The target is a DUF4168 domain-containing protein from Ignavibacteriota.

Target sequence: MKIRTVAMLLSISMFAAAFTVTGYGSSADDAMAVMKEYVETLESIKTVDDANAMKGKLQELGKKLSEMNGTEAEAQKLAEDPEFSELTQKMMNEVGRLMKDSEIGPIVTEAMQSISN

Starting nanobody, numbered sequentially rather than by an antibody scheme: QVQLVESGGGLVQAGGSLRLSCAASGYTFIILFMGWYRQAPGKERELVAGINILIGTPYYADSVKGRFTISRDNAKNTVYLQMNSLKPEDTAVYYCAARGFYAPKYRYWGQGTQVTVSS

Predicted structure:
């Protein structure tokens, strides 16, 4: 059975659609973008109502963070990027702020469990 | 590269305590989880305890719950495993492990530190 028939499903090209079906978006740039959105979402939380409103978004983004991966070289390049370093510092600062609040902290902690091992 | 350096292993009598440390150094990319695995002679490596570095949530194997406590010091990039009420079956090489962002499996391992619990 030959691949030529499969070429009709060449759809490879359809492209983009077919192969973007795999959800392939784990480039270092995509990982940076997900981290940036995660940090911005944490920064937007000022009240218990904000935390409740953003819980689902944090859970979705945390799942993405957990599923994304690249090669060792790509991960190292990301780790050396000054923008990534700044984002991780912001994340740690915001988590510290949110965890100190007795009402917001538990909500955000639950949401961040979606960043799974 | 990330390096993990364990310390604190040794020989202790049953009922005793030890505190293991694991210091991470190297690149500044985020480490999301750090933890401890152990391997006794003739057995498979098994998870002992881990901690989510961002929120501090610990998790433990059933065999060590109530006796071991994992904690973190993010300023030092270090996690600790306080091991109390040690039993001979806790005898193993203990390995620190870390999982970084963009690399969801444990990718960094220490060299291991021997813990021996005598009866």

Structures and outcomes alike are computed, not measured, with each effect resting on a model's assessment of the predicted interface.

## Mutant 1

Problem: What does Y102Q+P104I+R107H, all in CDR3, do to the starting design?

Solution: It is predicted to impair binding greatly, so the starting design remains the current lead. The binder's Tyr102 lies among target Ala31, Met68, Ala75 and Leu78 and hydrogen-bonds to the backbone of Ser27 and Ala28. Pro104 touches target Asn69, while Arg107 only grazes Glu72. The mutant cannot be placed reliably. Losing the ring is a plausible cause, though it is not tested alone.

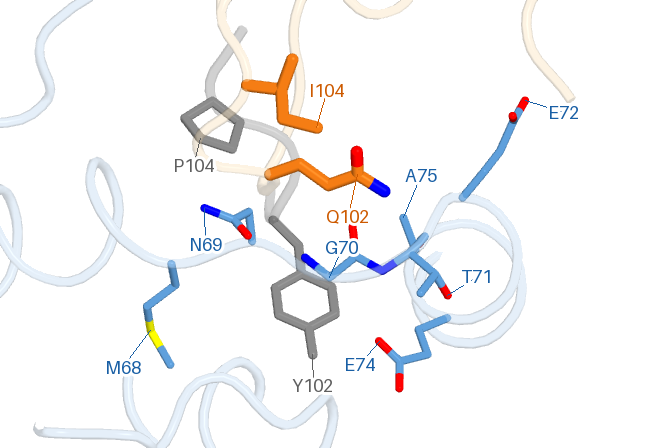
Y102Q and P104I overlaid on the earlier pose near target Met68, Asn69 and Gly70, with old side chains gray, new ones orange and target residues blue. Only one of the repeated predictions is pictured each time, with dashes for its possible hydrogen bonds; the text follows the consensus of the predictions, so the two can differ.

## Mutant 2

Problem: How does T28S+F29L+Y102S, spanning CDR1 and CDR3, fare?

Solution: A large impairment of binding is predicted, and the lead stands. Thr28 has no stable contact to lose, but Phe29 rests on target Ala79 and Phe84, and serine cannot fill the space around Tyr102. Again no reliable pose emerges, which suggests that at least one of these rings helps seat the binder.

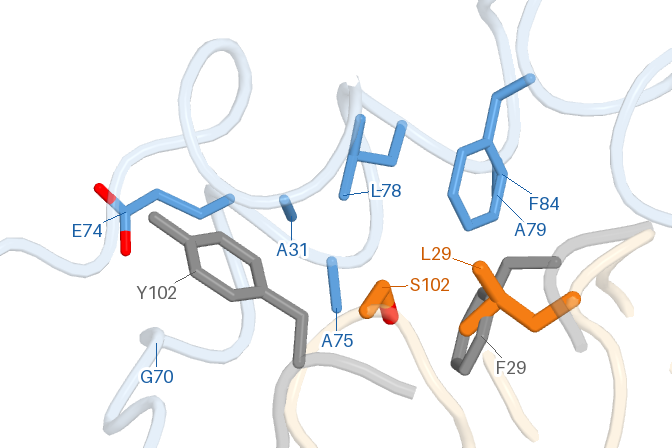
Y102S and F29L near target Gly70, Leu78, Ala79 and Phe84.

## Mutant 3

Problem: What follows from T28Y in CDR1 with A103M+K105R in CDR3?

Solution: This mutant is predicted to improve binding and becomes the current lead. Ala103 only brushes target Met68 and Asn69, whereas the longer Met103 packs against Ala75. Arg105 hydrogen-bonds to the backbone of target Ser66, where lysine had no steady partner, and Tyr28 just reaches Ala79. The added reach may explain the gain, but no single replacement can be credited.

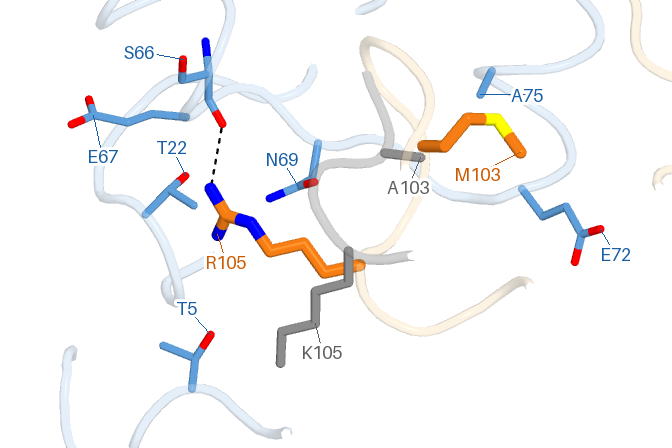
A103M and K105R near target Ser66, Asn69, Glu72 and Ala75.

## Mutant 4

Problem: Does G100L, in CDR3, change anything?

Solution: It is predicted to improve binding and is carried forward. Neither glycine nor leucine makes steady contact with the target, so the effect appears indirect. The binder's Phe29 gains packing on target Ala75, Leu78 and Ala79, while a few contacts elsewhere lapse. Leucine may restrict a flexible loop to a useful shape.

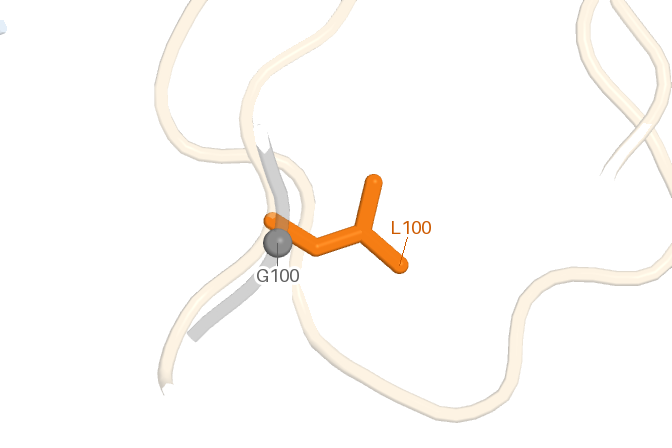
G100L, with no target residue close enough to be drawn.

## Mutant 5

Problem: What is the effect of F29D+F33N in CDR1 with N52K in CDR2?

Solution: The three together are predicted to improve binding, giving a new lead. Asp29 keeps contact with target Ala79 and Phe84 but gives up Ala75 and Leu78. Asn33 trades phenylalanine's packing on target Ile115, Ser116 and Asn117 for a hydrogen bond to the Ser116 backbone. Lys52 bonds to target Gln113 and Asn117, where asparagine scarcely met the surface. The target's polar C-terminal end seems to suit hydrogen-bond donors, although individual contributions are unresolved.

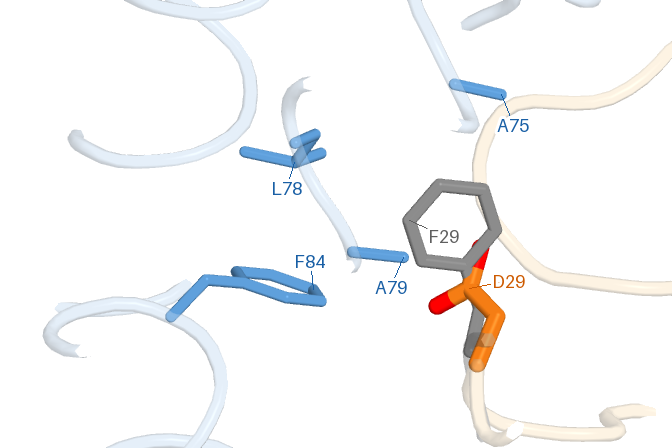
F29D beside target Ala75, Leu78, Ala79 and Phe84.

## Mutant 6

Problem: How does L32G+M34V in CDR1, with R105G in CDR3, compare with the current lead?

Solution: It is predicted to impair binding severely and is dropped. Gly32 keeps the backbone hydrogen bond to target Ser116 but loses leucine's packing on Ile115. Gly105 loses arginine's bond, which in this lead goes to the backbone of target Asn117. Position 34 makes no steady contact either way. Either lost side chain could matter.

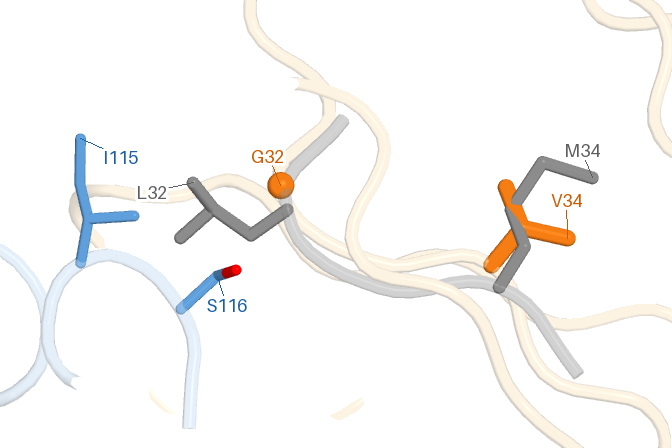
L32G and M34V near target Ile115 and Ser116.

## Mutant 7

Problem: What does L32G do alone?

Solution: By itself it is predicted to impair binding greatly, so Leu32 stays. Glycine barely meets target Ser116 and leaves Ile115, while the binder's Ile30 loses target Thr88 and Met91. New hydrogen bonds elsewhere do not compensate. Leucine probably both covers a hydrophobic spot and holds CDR1 in position.

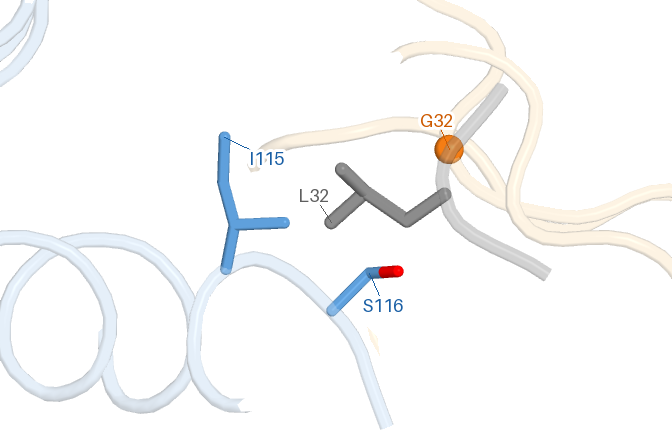
L32G beside target Ile115 and Ser116.

## Mutant 8

Problem: What happens with Y28T+N33Y+Y102F, in CDR1 and CDR3?

Solution: The mutant is predicted to impair binding and is set aside. Phe102 keeps tyrosine's packing but none of its hydrogen bonds. Tyr33 rests on target Asn117 instead of bonding to Ser116, and Leu32 also loses its bond to that serine. Position 28 has no steady contact before or after. The polar losses at either site may be responsible.

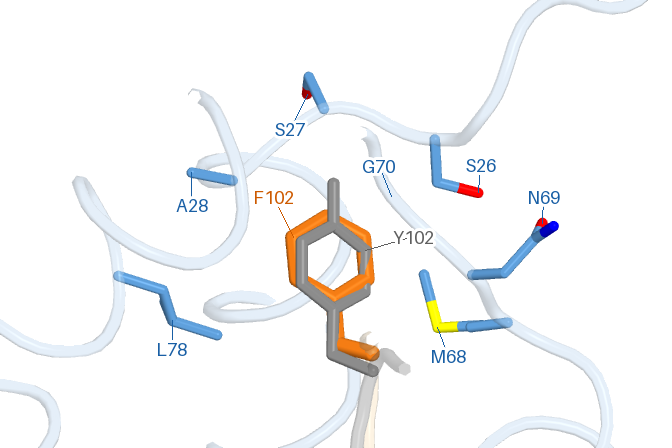
Y102F among target Ser26, Ser27, Ala28, Met68 and Leu78.

## Mutant 9

Problem: What does I30S+N33W+K52N do across CDR1 and CDR2?

Solution: Binding is predicted to be greatly impaired, and the lead is unchanged. Ser30 gives up isoleucine's packing on target Thr88 and Met91. Trp33 lies on target Asn117 without bonding to Ser116, and Asn52 loses lysine's bonds to Gln113 and Asn117. The pose shifts, plausibly because hydrophobic and polar supports go together.

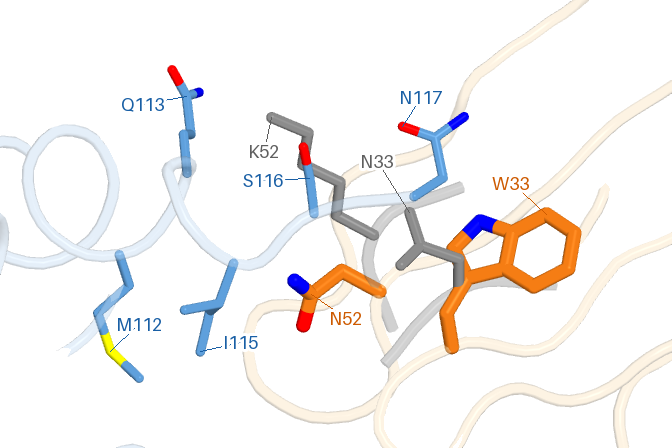
K52N and N33W near target Gln113, Ser116 and Asn117.

## Mutant 10

Problem: How does D29I in CDR1 with L54N+T57W in CDR2 fare?

Solution: It is predicted to impair binding sharply and is not kept. Ile29 touches target Ala79 but not Phe84. Leu54 packs on target Met91, Met92 and Ile115, of which asparagine retains only Met91. Trp57 contacts target Thr109 in place of threonine's hydrogen bond to Gln113, and the pose shifts. A polar amide probably suits the methionine-rich patch poorly.

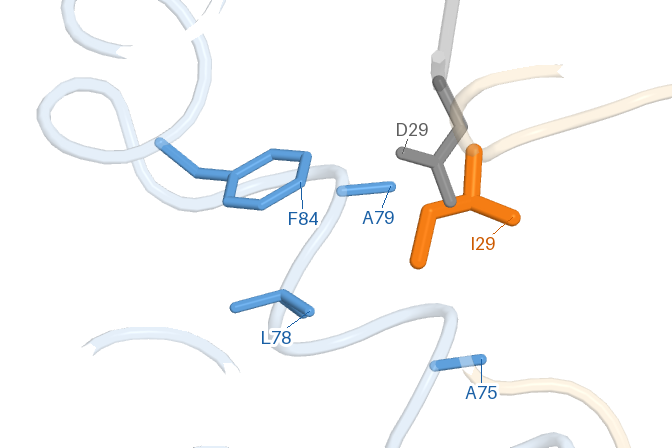
D29I beside target Ala75, Leu78, Ala79 and Phe84.

## Mutant 11

Problem: What results from D29S in CDR1 with R99S+Y102W in CDR3?

Solution: The prediction is a large impairment of binding, so the lead holds. Arg99 bridges target Ser66 and the backbone of Ser116 and Asn117, a span serine cannot cover. Trp102 keeps most of the packing but loses the bonds to the backbone of target Ser26, Ser27 and Ala28. Ser29 touches only target Phe84. The missing hydrogen bonds offer a likely explanation.

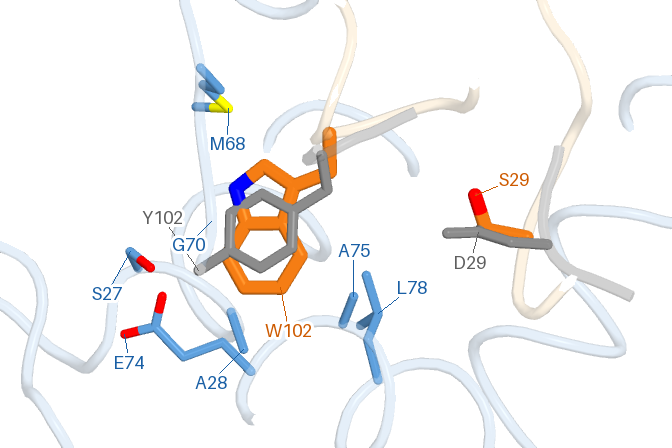
Y102W and D29S, with target Ser27, Ala28, Met68 and Leu78.

## Mutant 12

Problem: What is the effect of L54Q in CDR2 with R99I+Y108G in CDR3?

Solution: This combination is predicted to impair binding greatly and is discarded. Gln54 sits at target Thr109, away from leucine's hydrophobic partners. Ile99 cannot donate arginine's hydrogen bonds, and Gly108 loses tyrosine's bond to target Glu72. The binder adopts a different pose, perhaps because several separate anchors disappear at once.

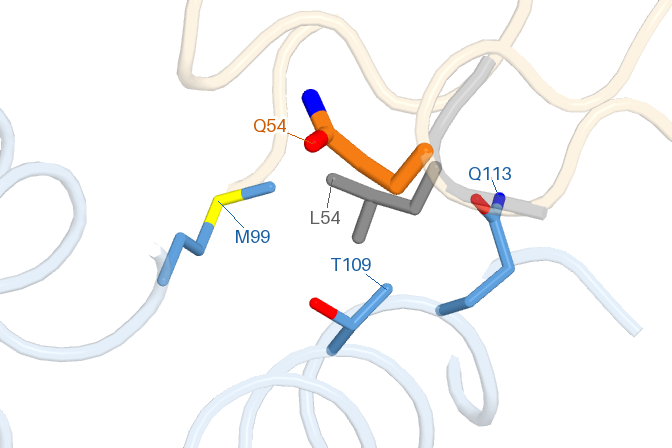
L54Q, with the old binder overlaid on the new pose, near target Met99, Thr109 and Gln113.

## Mutant 13

Problem: How does Y27A+L32I in CDR1 with Y102W in CDR3 compare?

Solution: It too is predicted to impair binding severely, leaving the lead in place. Ala27 loses tyrosine's packing and hydrogen bond at target Ala79. Ile32 touches target Ile115 and Ser116 but lacks the backbone bond. Trp102 loses contact with target Ser26, Ser27, Asn69 and Ala75, suggesting that a larger ring fits no better, though the blame cannot be divided.

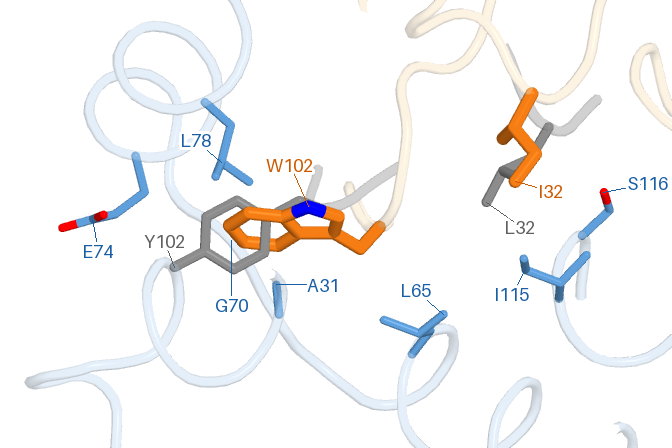
Y102W and L32I near target Ala31, Leu78, Ile115 and Ser116.

## Mutant 14

Problem: What does K52A+L54V in CDR2 with Y102G in CDR3 do?

Solution: Shrinking all three is predicted to impair binding greatly, and the mutant is dropped. Ala52 touches target Ser116 but forms no hydrogen bonds, and Val54 reaches only Met91. Gly102 retains just its backbone bond to target Gly70. The pose shifts, so that bond seems insufficient without the surrounding side-chain contacts.

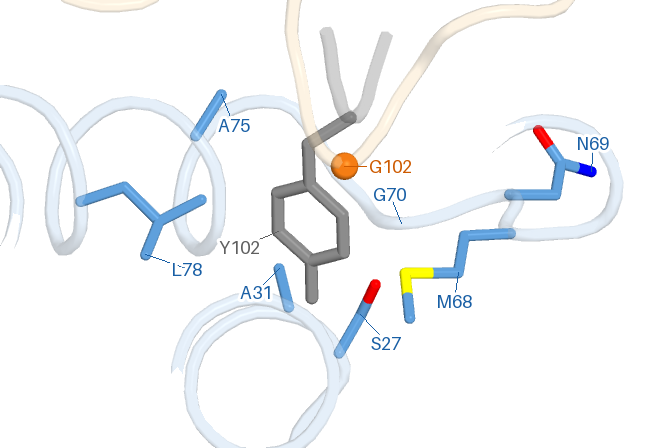
Y102G among target Ser27, Ala31, Met68, Gly70 and Leu78.

## Mutant 15

Problem: What happens when L32Q is the only replacement, in CDR1?

Solution: It is predicted to impair binding, though less than glycine does, and Leu32 is retained. Glutamine still packs on target Ile115 and hydrogen-bonds to both the backbone and side chain of Ser116. However, the binder's Ile30 loses target Met91, and Asp29 loses Ala79. Glutamine may supply leucine's reach without its hydrophobic fit.

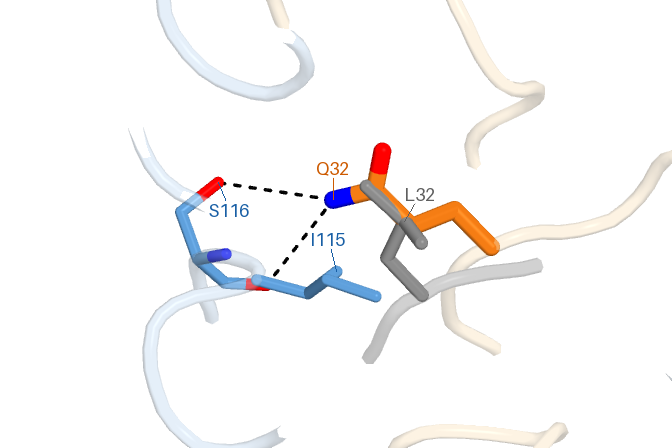
L32Q beside target Ile115 and Ser116.

## Mutant 16

Problem: What about L32I alone?

Solution: This isomer swap is predicted to impair binding greatly and is not adopted. Ile32 keeps the backbone bond to target Ser116 but here misses Ile115. Arg99 loses a bond to target Ser66, and Arg105 its bond to Asn117. Hydrophobicity alone appears insufficient, and branching next to the backbone may disturb the fit.

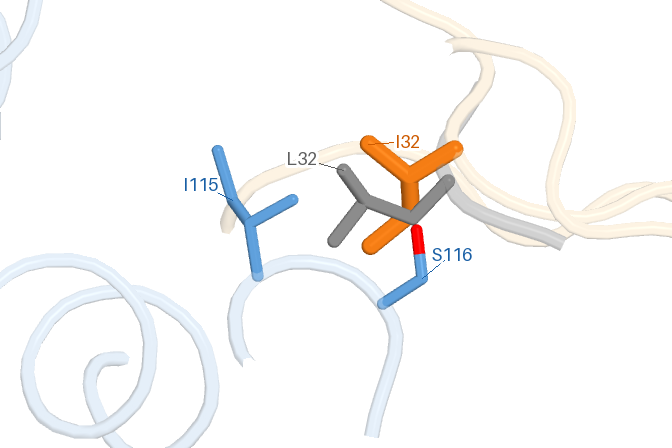
L32I beside target Ile115 and Ser116.

## Mutant 17

Problem: Does Y106L, in CDR3, affect the interface?

Solution: It is predicted to impair binding strongly, so Tyr106 stays. Neither residue has a steady target contact in this lead, so direct contacts do not explain the result. The binder's Arg99 does lose its bonds to target Ser66, hinting that the ring supports the loop's shape.

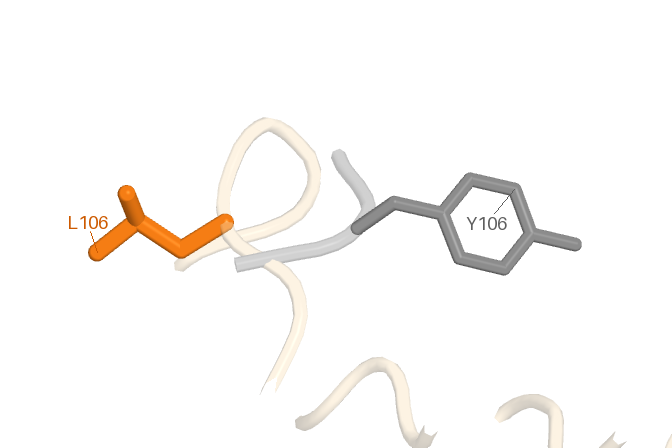
Y106L, with no target residue close enough to be drawn.

## Mutant 18

Problem: How does Y27T in CDR1 with Y102F+R107H in CDR3 fare?

Solution: Binding is predicted to stay about the same, and the current lead is kept. Thr27 loses target Ala79, and His107 loses arginine's salt bridge to Glu72, while Pro104 gains packing on Thr71 and Glu72. Phe102 gives up the hydroxyl's bonds but preserves all the packing and the backbone bond to target Gly70. The ring therefore seems more important than its hydroxyl.

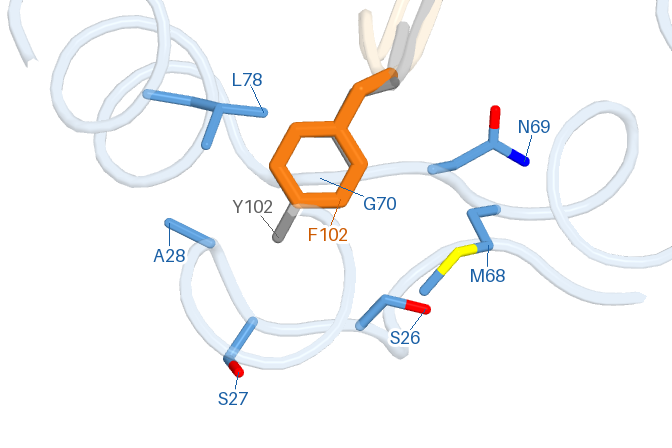
Y102F among target Ser26, Ser27, Ala28, Gly70 and Leu78.

## What this target favors

The best design is mutant 5, which carries T28Y+F29D+F33N+N52K+G100L+A103M+K105R. It is predicted to improve binding greatly over the start, with a confidently modelled interface.

Final sequence: QVQLVESGGGLVQAGGSLRLSCAASGYYDIILNMGWYRQAPGKERELVAGIKILIGTPYYADSVKGRFTISRDNAKNTVYLQMNSLKPEDTAVYYCAARLFYMPRYRYWGQGTQVTVSS

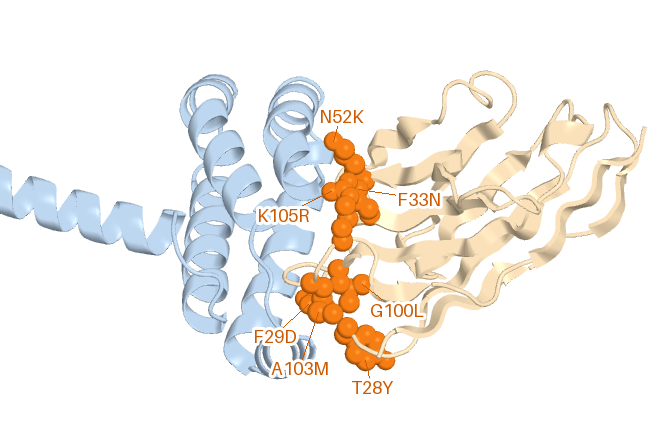
The final complex, with the target pale blue, the binder pale orange and side chains that differ from the start as orange spheres.

The predictions favor a six-membered aromatic ring at binder position 102, set among target Ala31, Met68, Ala75 and Leu78, with Phe101 alongside against Met35, Leu65 and Phe84. They favor leucine at 32, against target Ile115, and hydrophobic side chains at 30 and 54, facing Met91. Around the target's C-terminal Gln113, Ser116 and Asn117, they favor the hydrogen-bond donors Asn33, Lys52, Thr57, Arg99 and Arg105. Most of these preferences are inferred from contacts and combined replacements, whereas Leu32, Leu100 and Tyr106 have support from single ones. The last two appear to act through loop shape.

The predictions disfavor glycine, isoleucine or glutamine at 32 and leucine at 106. They also disfavor combinations that put a non-aromatic residue or tryptophan at 102, a bulky ring at 33, a polar residue at 54, or a short side chain at 52 or 99. Tyr27, Arg107 and the hydroxyl of Tyr102 appear more open to change.